# Designing a minibinder for a Kibdelosporangium repeat protein

Our target is a hemolysin-type calcium-binding repeat-containing protein from Kibdelosporangium, possibly a single domain of it.

Target sequence: MPAPLTQLLAVVVASSGLFPVTAEPSNPLECTILGTPGADYLRGTPGDDVICGLEGNDVQLGRDGNDVLIGGPGRDILVGGPGNDELFGDDGNDVLLDTEGIGFENGGDGTDHCIGIGGTAFVRCERVITLPYQEWERAAG

Starting binder: QEITKKQFKEIMEPILENLKDSDKYDKFKEAYNETMRKLSKYKGGRLTSRELNEIIYDMMPNVFLQ

Predicted starting complex, target first:
């Protein structure tokens, strides 16, 4: 079934590939899983996903793969899972959690809690918990 | 070294706060309390990073989708 004209317009902009389309708050064709303006429970695949919660208090689970999780406005919970994930809380008081893999966590505006392992980059996180990176750290010692 | 029961609590409490208005809060809180009881009885209240990840993923699917 062909997509609606509105969705087709968004696809055309994305297919140009000339600019980072992640600057738009809608589904800029980079979201493989798109939420709604309400509270959503979004679960990724074992592959690389881009999960966009939009507005609302969302829960996002990336699962396996190198995922990008974008909470949007609201009180969000972003769980990266295995792999090297990038978590963006955006507006609101968010919880960003990635206990496996070296990734990137940006809490955004609001009061954000960011949990990751050593080597993870944390930006705009009001509270940071860095967990032990035991397996390779012990081998290195 | 290992993740303590205190650290597990510090990780999960902000999640509970963000779920306070969700209709899944009670189920998540029940799963959280059960995990805390198990940690108190077994493993001396300590987890590896792998065990934490397994608990988080088991807890989340059981509460929300399966």
């Amino acid at each position: 079934m062909p997509a609606p004209l509105t969705q087709l317009l968004a696809v055309v902009v994305a297919s140009s590939g000339l600019f980072p389309v992640t600057a738009e708050p809608s589904n800029p064709l980079e979201c493989t899983i798109l939420g709604t303006p309400g509270a959503d429970y979004l679960r990724g695949t074992p592959g690389d996903d881009v999960i966009c919660g939009l507005e609302g208090n969302d829960v996002q689970l990336g699962r396996d793969g190198n995922d990008v999780l974008i909470g949007g406005p609201g009180r969000d919970i972003l769980v990266g899972g295995p792999g090297n994930d990038e978590l963006f809380g955006d507006d609101g008081n968010d919880v960003l959690l990635d206990t496996e893999g070296i990734g990137f966590e940006n809490g955004g505006d609001g009061t954000d809690h960011c949990i990751g392992i050593g080597g993870t980059a944390f930006v705009r996180c009001e509270r940071v918990i860095t967990l032990p990176y035991q397996e390779w750290e012990r081998a290195a010692g | 070294q290992e993740i303590t029961k205190k650290q597990f609590k510090e990780i999960m409490e902000p999640i509970l706060e963000n779920l306070k208005d969700s209709d899944k809060y009670d189920k998540f809180k029940e799963a959280y309390n059960e995990t805390m009881r198990k940690l108190s009885k077994y493993k001396g209240g300590r987890l590896t990073s792998r065990e934490l990840n397994e608990i988080i993923y088991d807890m989340m699917p059981n509460v929300f989708l399966q």

Nothing here has been measured: every structure and every effect on binding is a model's prediction.

## F64Y

We begin in the binder's third helix, where F64Y is predicted to bind about as well as the starting design, our incumbent. Phe64 rests against the target's Tyr41 and Val59, whereas tyrosine, with its extra hydroxyl, only grazes Tyr41. The binder's Ile56, Tyr57 and Pro61 pick up contacts, which may compensate. We keep phenylalanine.

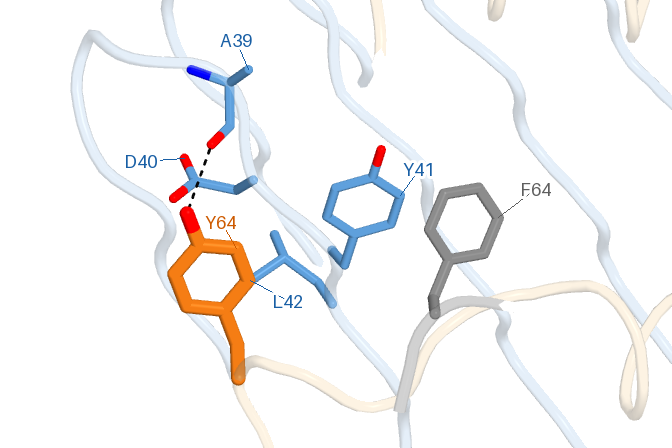
F64Y near the target's Tyr41, with the old binder laid onto the new pose; in close-ups the old side chain is gray, the new one orange and the target's residues blue. Each close-up shows one of several predicted models, with close polar atoms joined by dashes; only those that persist from model to model count as bonds in the text.

## I15K

If we apply I15K, in the binder's first helix, predicted binding falls sharply. Ile15 sits against Ile77 and Val95, two hydrophobic residues on the target's strands. With lysine, the model cannot place the binder reliably at all. The likely problem is the cost of taking a charge out of water and pressing it against hydrocarbon.

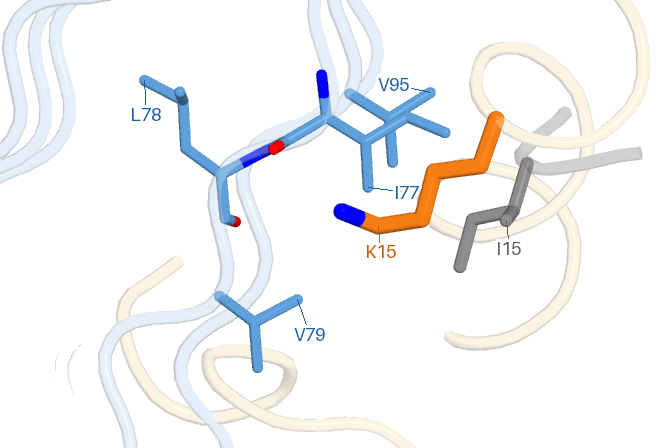
I15K beside the target's Ile77, Val79 and Val95, with the variant laid onto the earlier design's pose.

## I15N

Now the mutation is I15N, and the predicted hold on the target is far looser. Again we get no trustworthy pose. Asparagine is neutral, so charge cannot be the whole story; the target's Ile77 and Val95 appear to need a nonpolar partner. Ile15 stays.

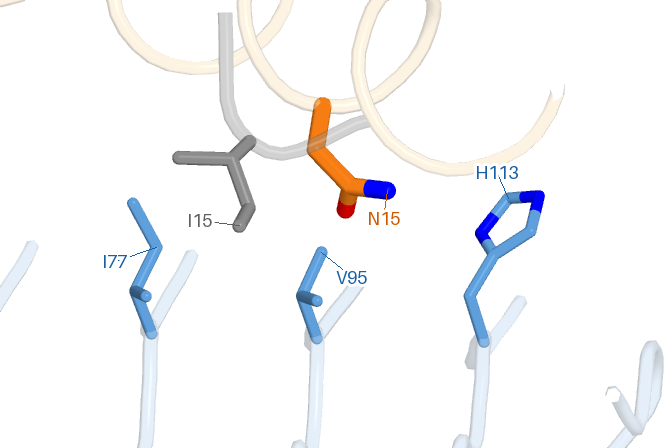
I15N beside the target's Ile77, Val95 and His113, with the variant laid onto the earlier design's pose.

## S49K

Set S49K against the incumbent, and the predicted advantage goes to the candidate. Ser49, in the binder's third helix, makes a hydrogen bond to the backbone of the target's Pro132. Lysine trades that bond for packing against the target's Glu100 and Tyr133, both in loops.

Its longer chain probably covers surface that serine cannot reach. A positive charge may also be welcome near glutamate, although no salt bridge appears. Contacts along the binder's first helix rearrange too, so the gain need not be entirely local. We carry S49K forward.

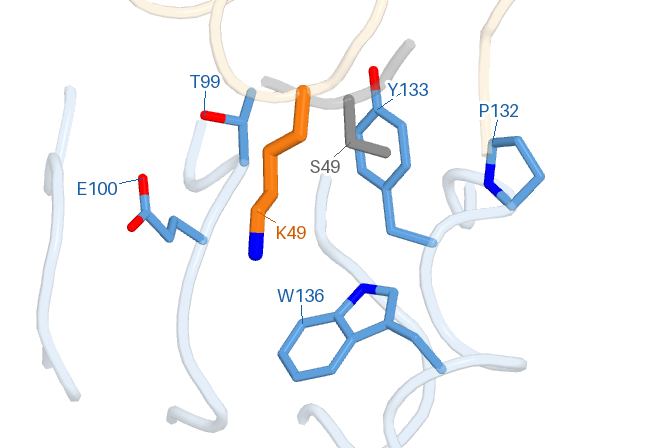
S49K with the target's Glu100, Pro132 and Tyr133.

## Q1H

On this prediction, Q1H makes binding weaker. At the very start of the binder, glutamine lies against the target's Pro132, and so does histidine. The contacts do not explain the loss, and we keep Gln1.

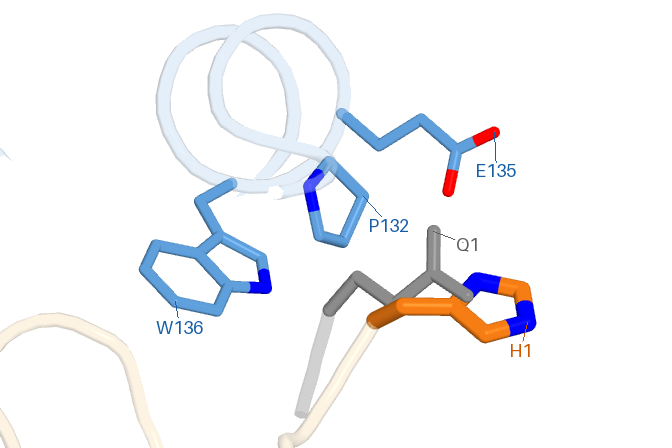
Q1H near the target's Pro132, Glu135 and Trp136, with the old binder laid onto the new pose.

## Y57Q

For Y57Q, the computed call is no real difference. The binder's Tyr57, in the third helix, lays its ring against the target's Val79 and Gly81, while glutamine merely brushes the target's Arg63, Gly81 and Pro82. So a residue can look well engaged and still be replaceable. With nothing gained, tyrosine remains.

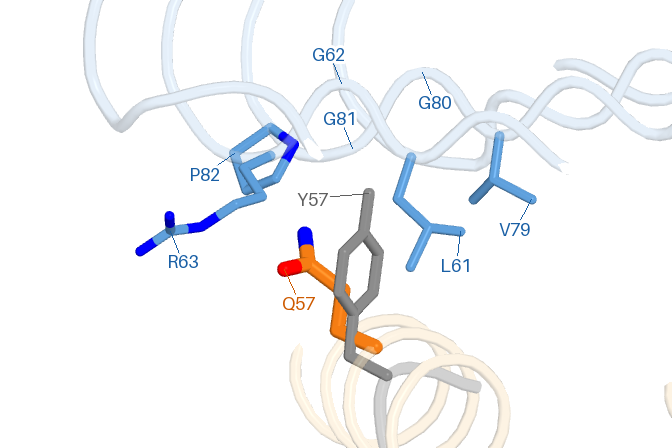
Y57Q with the target's Arg63, Val79, Gly81 and Pro82.

## D23E

Compared with the incumbent, D23E is expected to bind about equally well. Asp23, in a binder loop, only skims the target's Tyr41, and the longer glutamate finds no lasting contact. The charge is unchanged and there is little to lose, which fits the result. We keep aspartate.

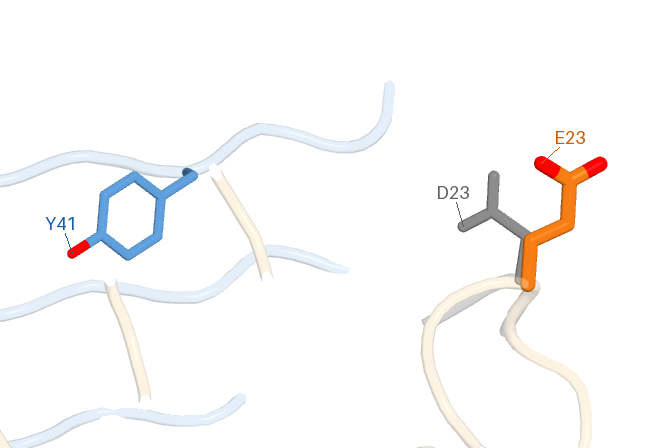
D23E near the target's Tyr41.

## L65E

Apply L65E, and predicted binding goes up. Leu65, in the binder's C-terminal loop, leans on the target's Arg43 but offers nothing to its positive charge. Glutamate forms a salt bridge with that arginine, and it both packs against and hydrogen-bonds to the target's Tyr41.

That chemical match is the likely source of the gain: one carboxylate serves two neighbours on a strand. Elsewhere, the binder's Ile11 and Ile15 regain contact with the target's Ile115 and Val95, respectively, while a few other contacts lapse. L65E joins S49K in the incumbent.

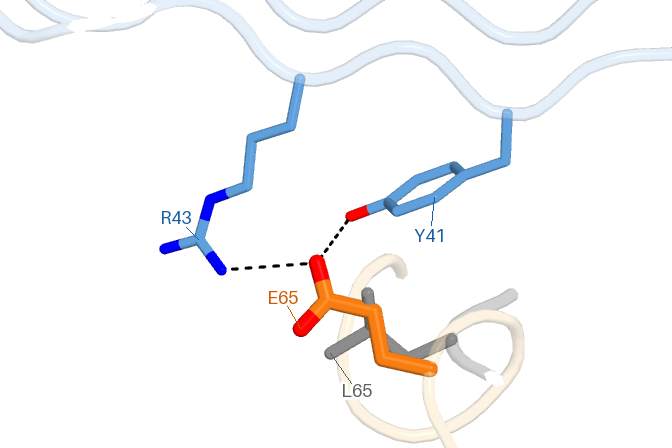
L65E with the target's Tyr41 and Arg43.

## F64Y with Lys49 and Glu65

We return to F64Y on this new background, and the modelled hold is looser. Tyrosine gives up phenylalanine's packing on the target's Tyr41 and Val59 and only brushes Arg43 and Arg63. The binder's Ile11 and Leu52 also lose their contacts with the target's Leu97 and Thr99.

Tyrosine lost packing earlier without a penalty, so the outcome seems to depend on how the rest of the interface adjusts. Phe64 stays.

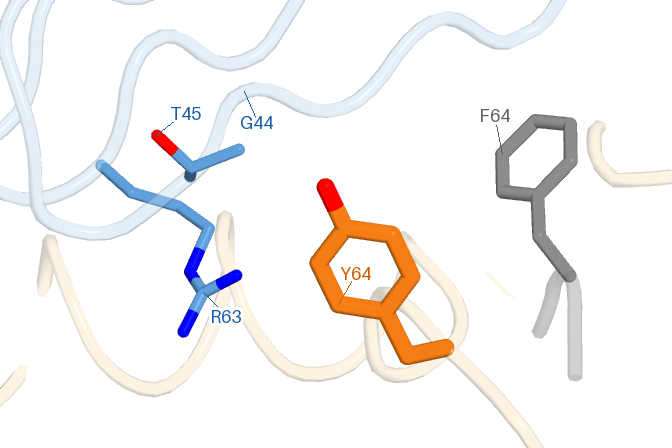
F64Y near the target's Gly44, Thr45 and Arg63, with the old binder laid onto the new pose.

## I3K

Between I3K and the incumbent, the prediction favors the incumbent. Ile3, in the binder's N-terminal loop, covers the target's Leu131, and lysine makes no stable contact in its place. The binder's Glu65 also loses its hydrogen bond to the target's Tyr41. Isoleucine may help seat this end of the binder, so that changing it is felt across the interface.

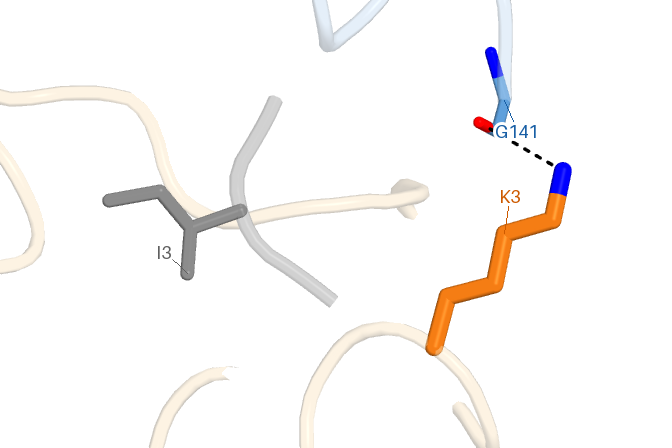
I3K and the target's Gly141, with the old binder laid onto the new pose.

## F64K

The model expects F64K to weaken binding. Lysine abandons the target's Tyr41 and Val59, makes only a glancing contact with Arg43, and the binder shifts its pose. Plausibly, a flexible, charged chain is a poor substitute for a ring here, especially beside the target's positive arginine. The incumbent stands.

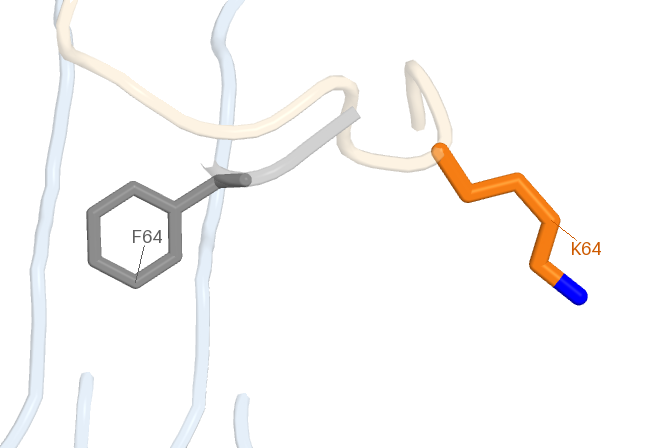
F64K, with the old binder laid onto the new pose and no target residue close enough to draw.

## L19R

For L19R, the computed verdict is worse. Leu19, in the binder's first helix, packs against the target's Ile77. Arginine keeps that contact and adds hydrogen bonds to the backbone of the target's Asp58 and Arg75.

But look one turn along the helix: the binder's Ile15 loses both Ile77 and Val95 of the target. The new bonds apparently do not repay the cost of bringing a long, charged side chain to this hydrophobic patch. We keep leucine.

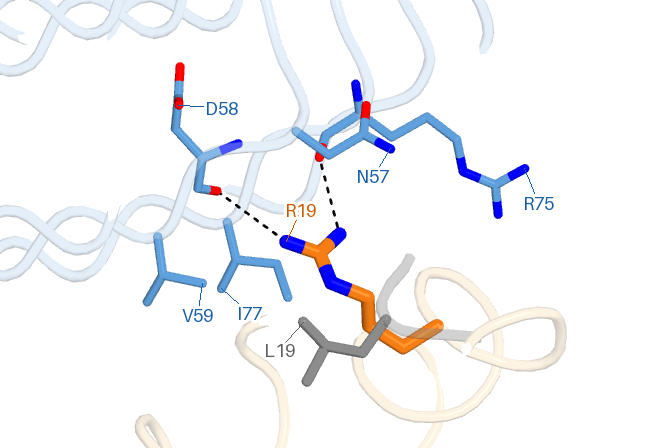
L19R with the target's Asp58, Arg75 and Ile77.

## P61M

Against the incumbent, P61M is predicted to bind better. The binder's Pro61, in the third helix, touches the target's Leu61. Methionine instead reaches the target's Arg43, and next door the binder's Met60 gains the target's Val59.

A flexible, nonpolar chain can lie along the hydrocarbon stem of an arginine. Removing proline also restores a backbone NH, which may help the helix. Either could outweigh the contacts lost with the target's Leu97 and Thr99. We carry P61M forward.

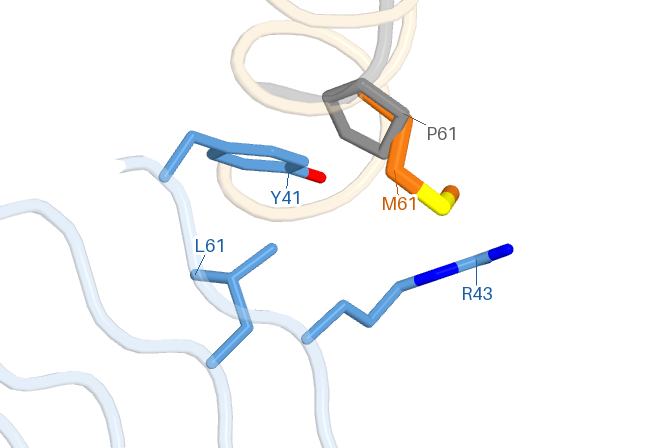
P61M with the target's Tyr41, Arg43 and Leu61.

## F64Y with Lys49, Met61 and Glu65

If we apply F64Y now, predicted binding stays about flat. This time tyrosine packs against the target's Tyr41 and Val59, just as phenylalanine does. Methionine at binder position 61 may help accommodate it, but the hydroxyl brings no evident benefit, so we keep Phe64.

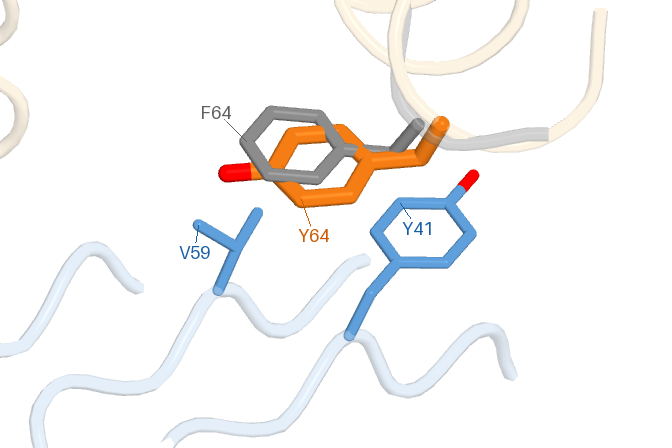
F64Y with the target's Tyr41 and Val59.

## L19K

With L19K, the predicted hold becomes much looser. Like arginine, lysine still touches the target's Ile77 and finds backbone hydrogen bonds, here to the target's Asn57 and Arg75. Meanwhile the binder's Asn53 and Glu65 lose their hydrogen bonds to the target's Glu100 and Tyr41, and the binder's Ile56 leaves the target's Val79.

Both positive replacements fare badly despite added bonds, suggesting that this site prefers a nonpolar side chain. Leu19 stays.

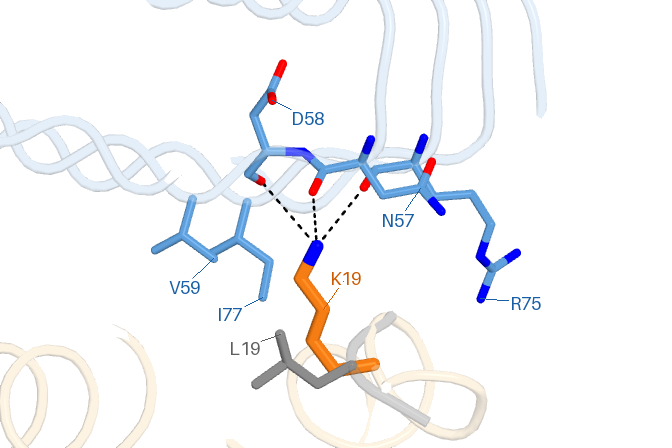
L19K with the target's Asn57, Arg75 and Ile77.

## I3F

Put I3F beside the incumbent, and the incumbent has the predicted advantage. Phenylalanine keeps isoleucine's contact with the target's Leu131 and adds Pro132. However, the binder's Ile11, Ile56 and Met60 lose the target's Ile115, Val79 and Val59, respectively, though other contacts form. Perhaps the bulky ring changes how the helices sit. Taken with I3K, this suggests that shape matters here as well as hydrophobicity.

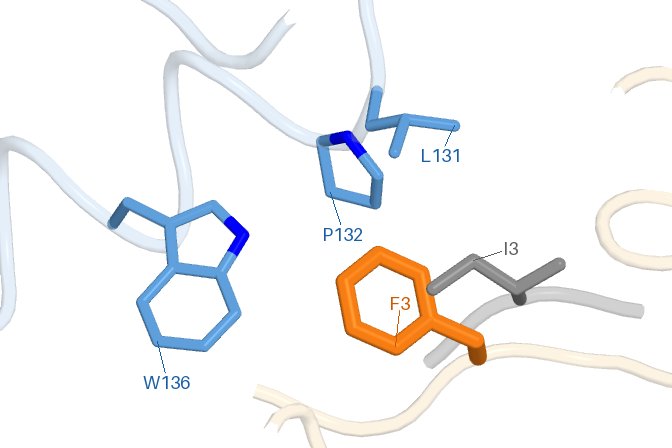
I3F with the target's Leu131, Pro132 and Trp136.

## E2Y

On this prediction, E2Y leaves binding essentially unchanged. Neither glutamate nor tyrosine at this position in the binder's N-terminal loop holds on to the target. An aromatic ring presumably has little to offer without a surface to meet, and Glu2 remains.

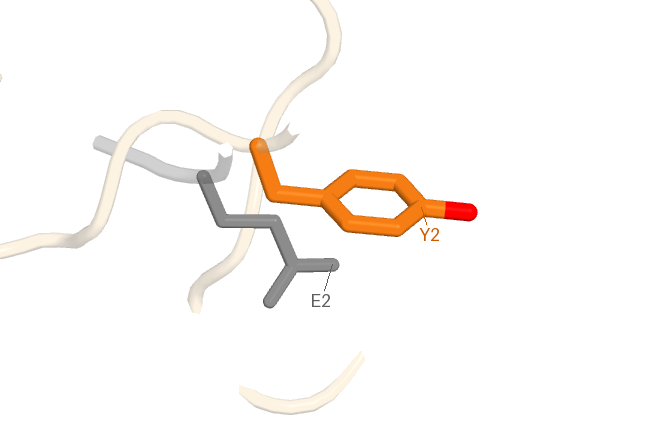
E2Y, with no target residue close enough to draw.

## I15V

For I15V, the model calls it about even. Where isoleucine packs against the target's Ile77, the shorter valine lightly touches Ile77, Val95 and Leu97. Recall lysine and asparagine here: staying nonpolar appears to matter much more than keeping one carbon. We retain isoleucine.

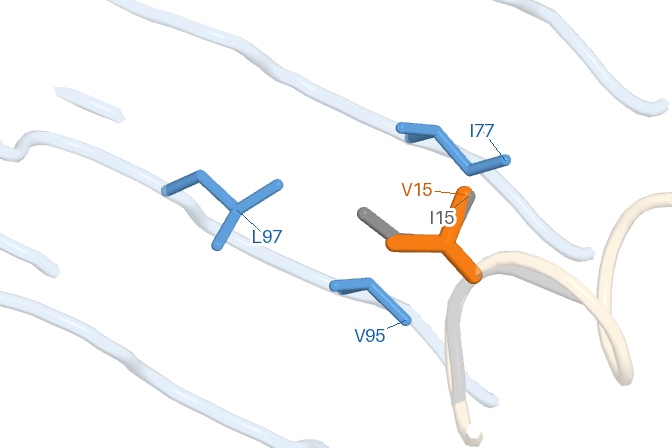
I15V with the target's Ile77, Val95 and Leu97.

## R50Y

Relative to the incumbent, R50Y is expected to bind about as well. Arg50, in the binder's third helix, packs against the target's Glu100 and forms a salt bridge with it. Tyrosine keeps only the packing, and the binder's Asn53 loses its hydrogen bond to the same glutamate. Either these polar links contribute little, or new packing on the target's Arg75, Pro132 and Tyr133 offsets them. Arg50 stays.

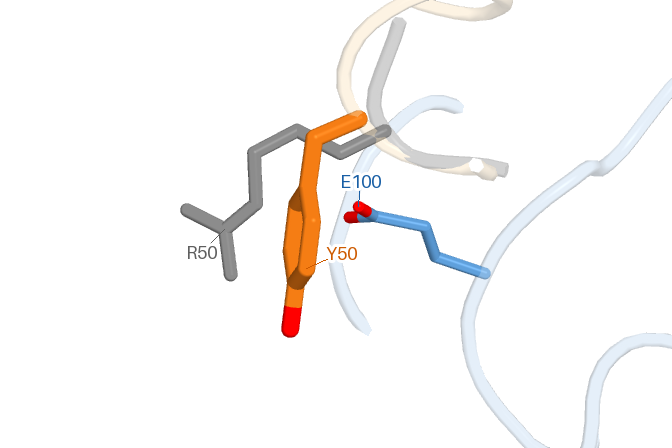
R50Y beside the target's Glu100, with the old binder laid onto the new pose.

## What this target wants

The best design carries S49K, L65E and P61M. It is predicted to bind far better than the starting design, and its interface is modelled with confidence.

Final binder: QEITKKQFKEIMEPILENLKDSDKYDKFKEAYNETMRKLSKYKGGRLTKRELNEIIYDMMMNVFEQ

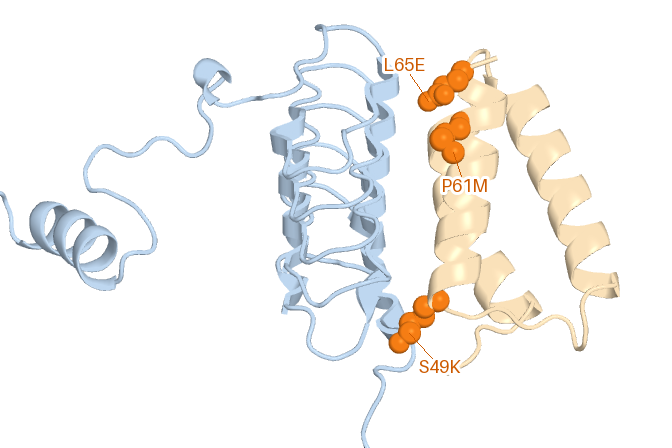
The whole final complex, with the target pale blue, the binder pale orange and the side chains that differ from the start as orange spheres.

The predictions favor nonpolar side chains over the target's hydrophobic strands. The clearest cases are binder positions 15 and 19, against the target's Ile77: isoleucine or valine at 15, leucine at 19. The binder's Ile3 suits the target's Leu131, and Phe64 is the most dependable partner for the target's Tyr41 and Val59. The binder's Ile11, Ile56 and Met60 extend this hydrophobic face, though we have not varied them.

At the edges, the predictions favor reach and matched chemistry. The binder's Glu65 pairs with the target's Arg43 and Tyr41, and Met61 packs on that same arginine. Lys49, in the final model, lies against the target's Ile117 and Leu131 and hydrogen-bonds to the backbone of Pro132. Binder positions 2, 23, 50 and 57 each tolerate the one replacement tried.

What the predictions disfavor most is lysine or asparagine at binder position 15 and a positive charge at 19, even one that adds hydrogen bonds. They also argue against lysine at 3 or 64, phenylalanine at 3 and histidine at 1. In these models, a new contact is worth having only when the binder as a whole still sits well on the target.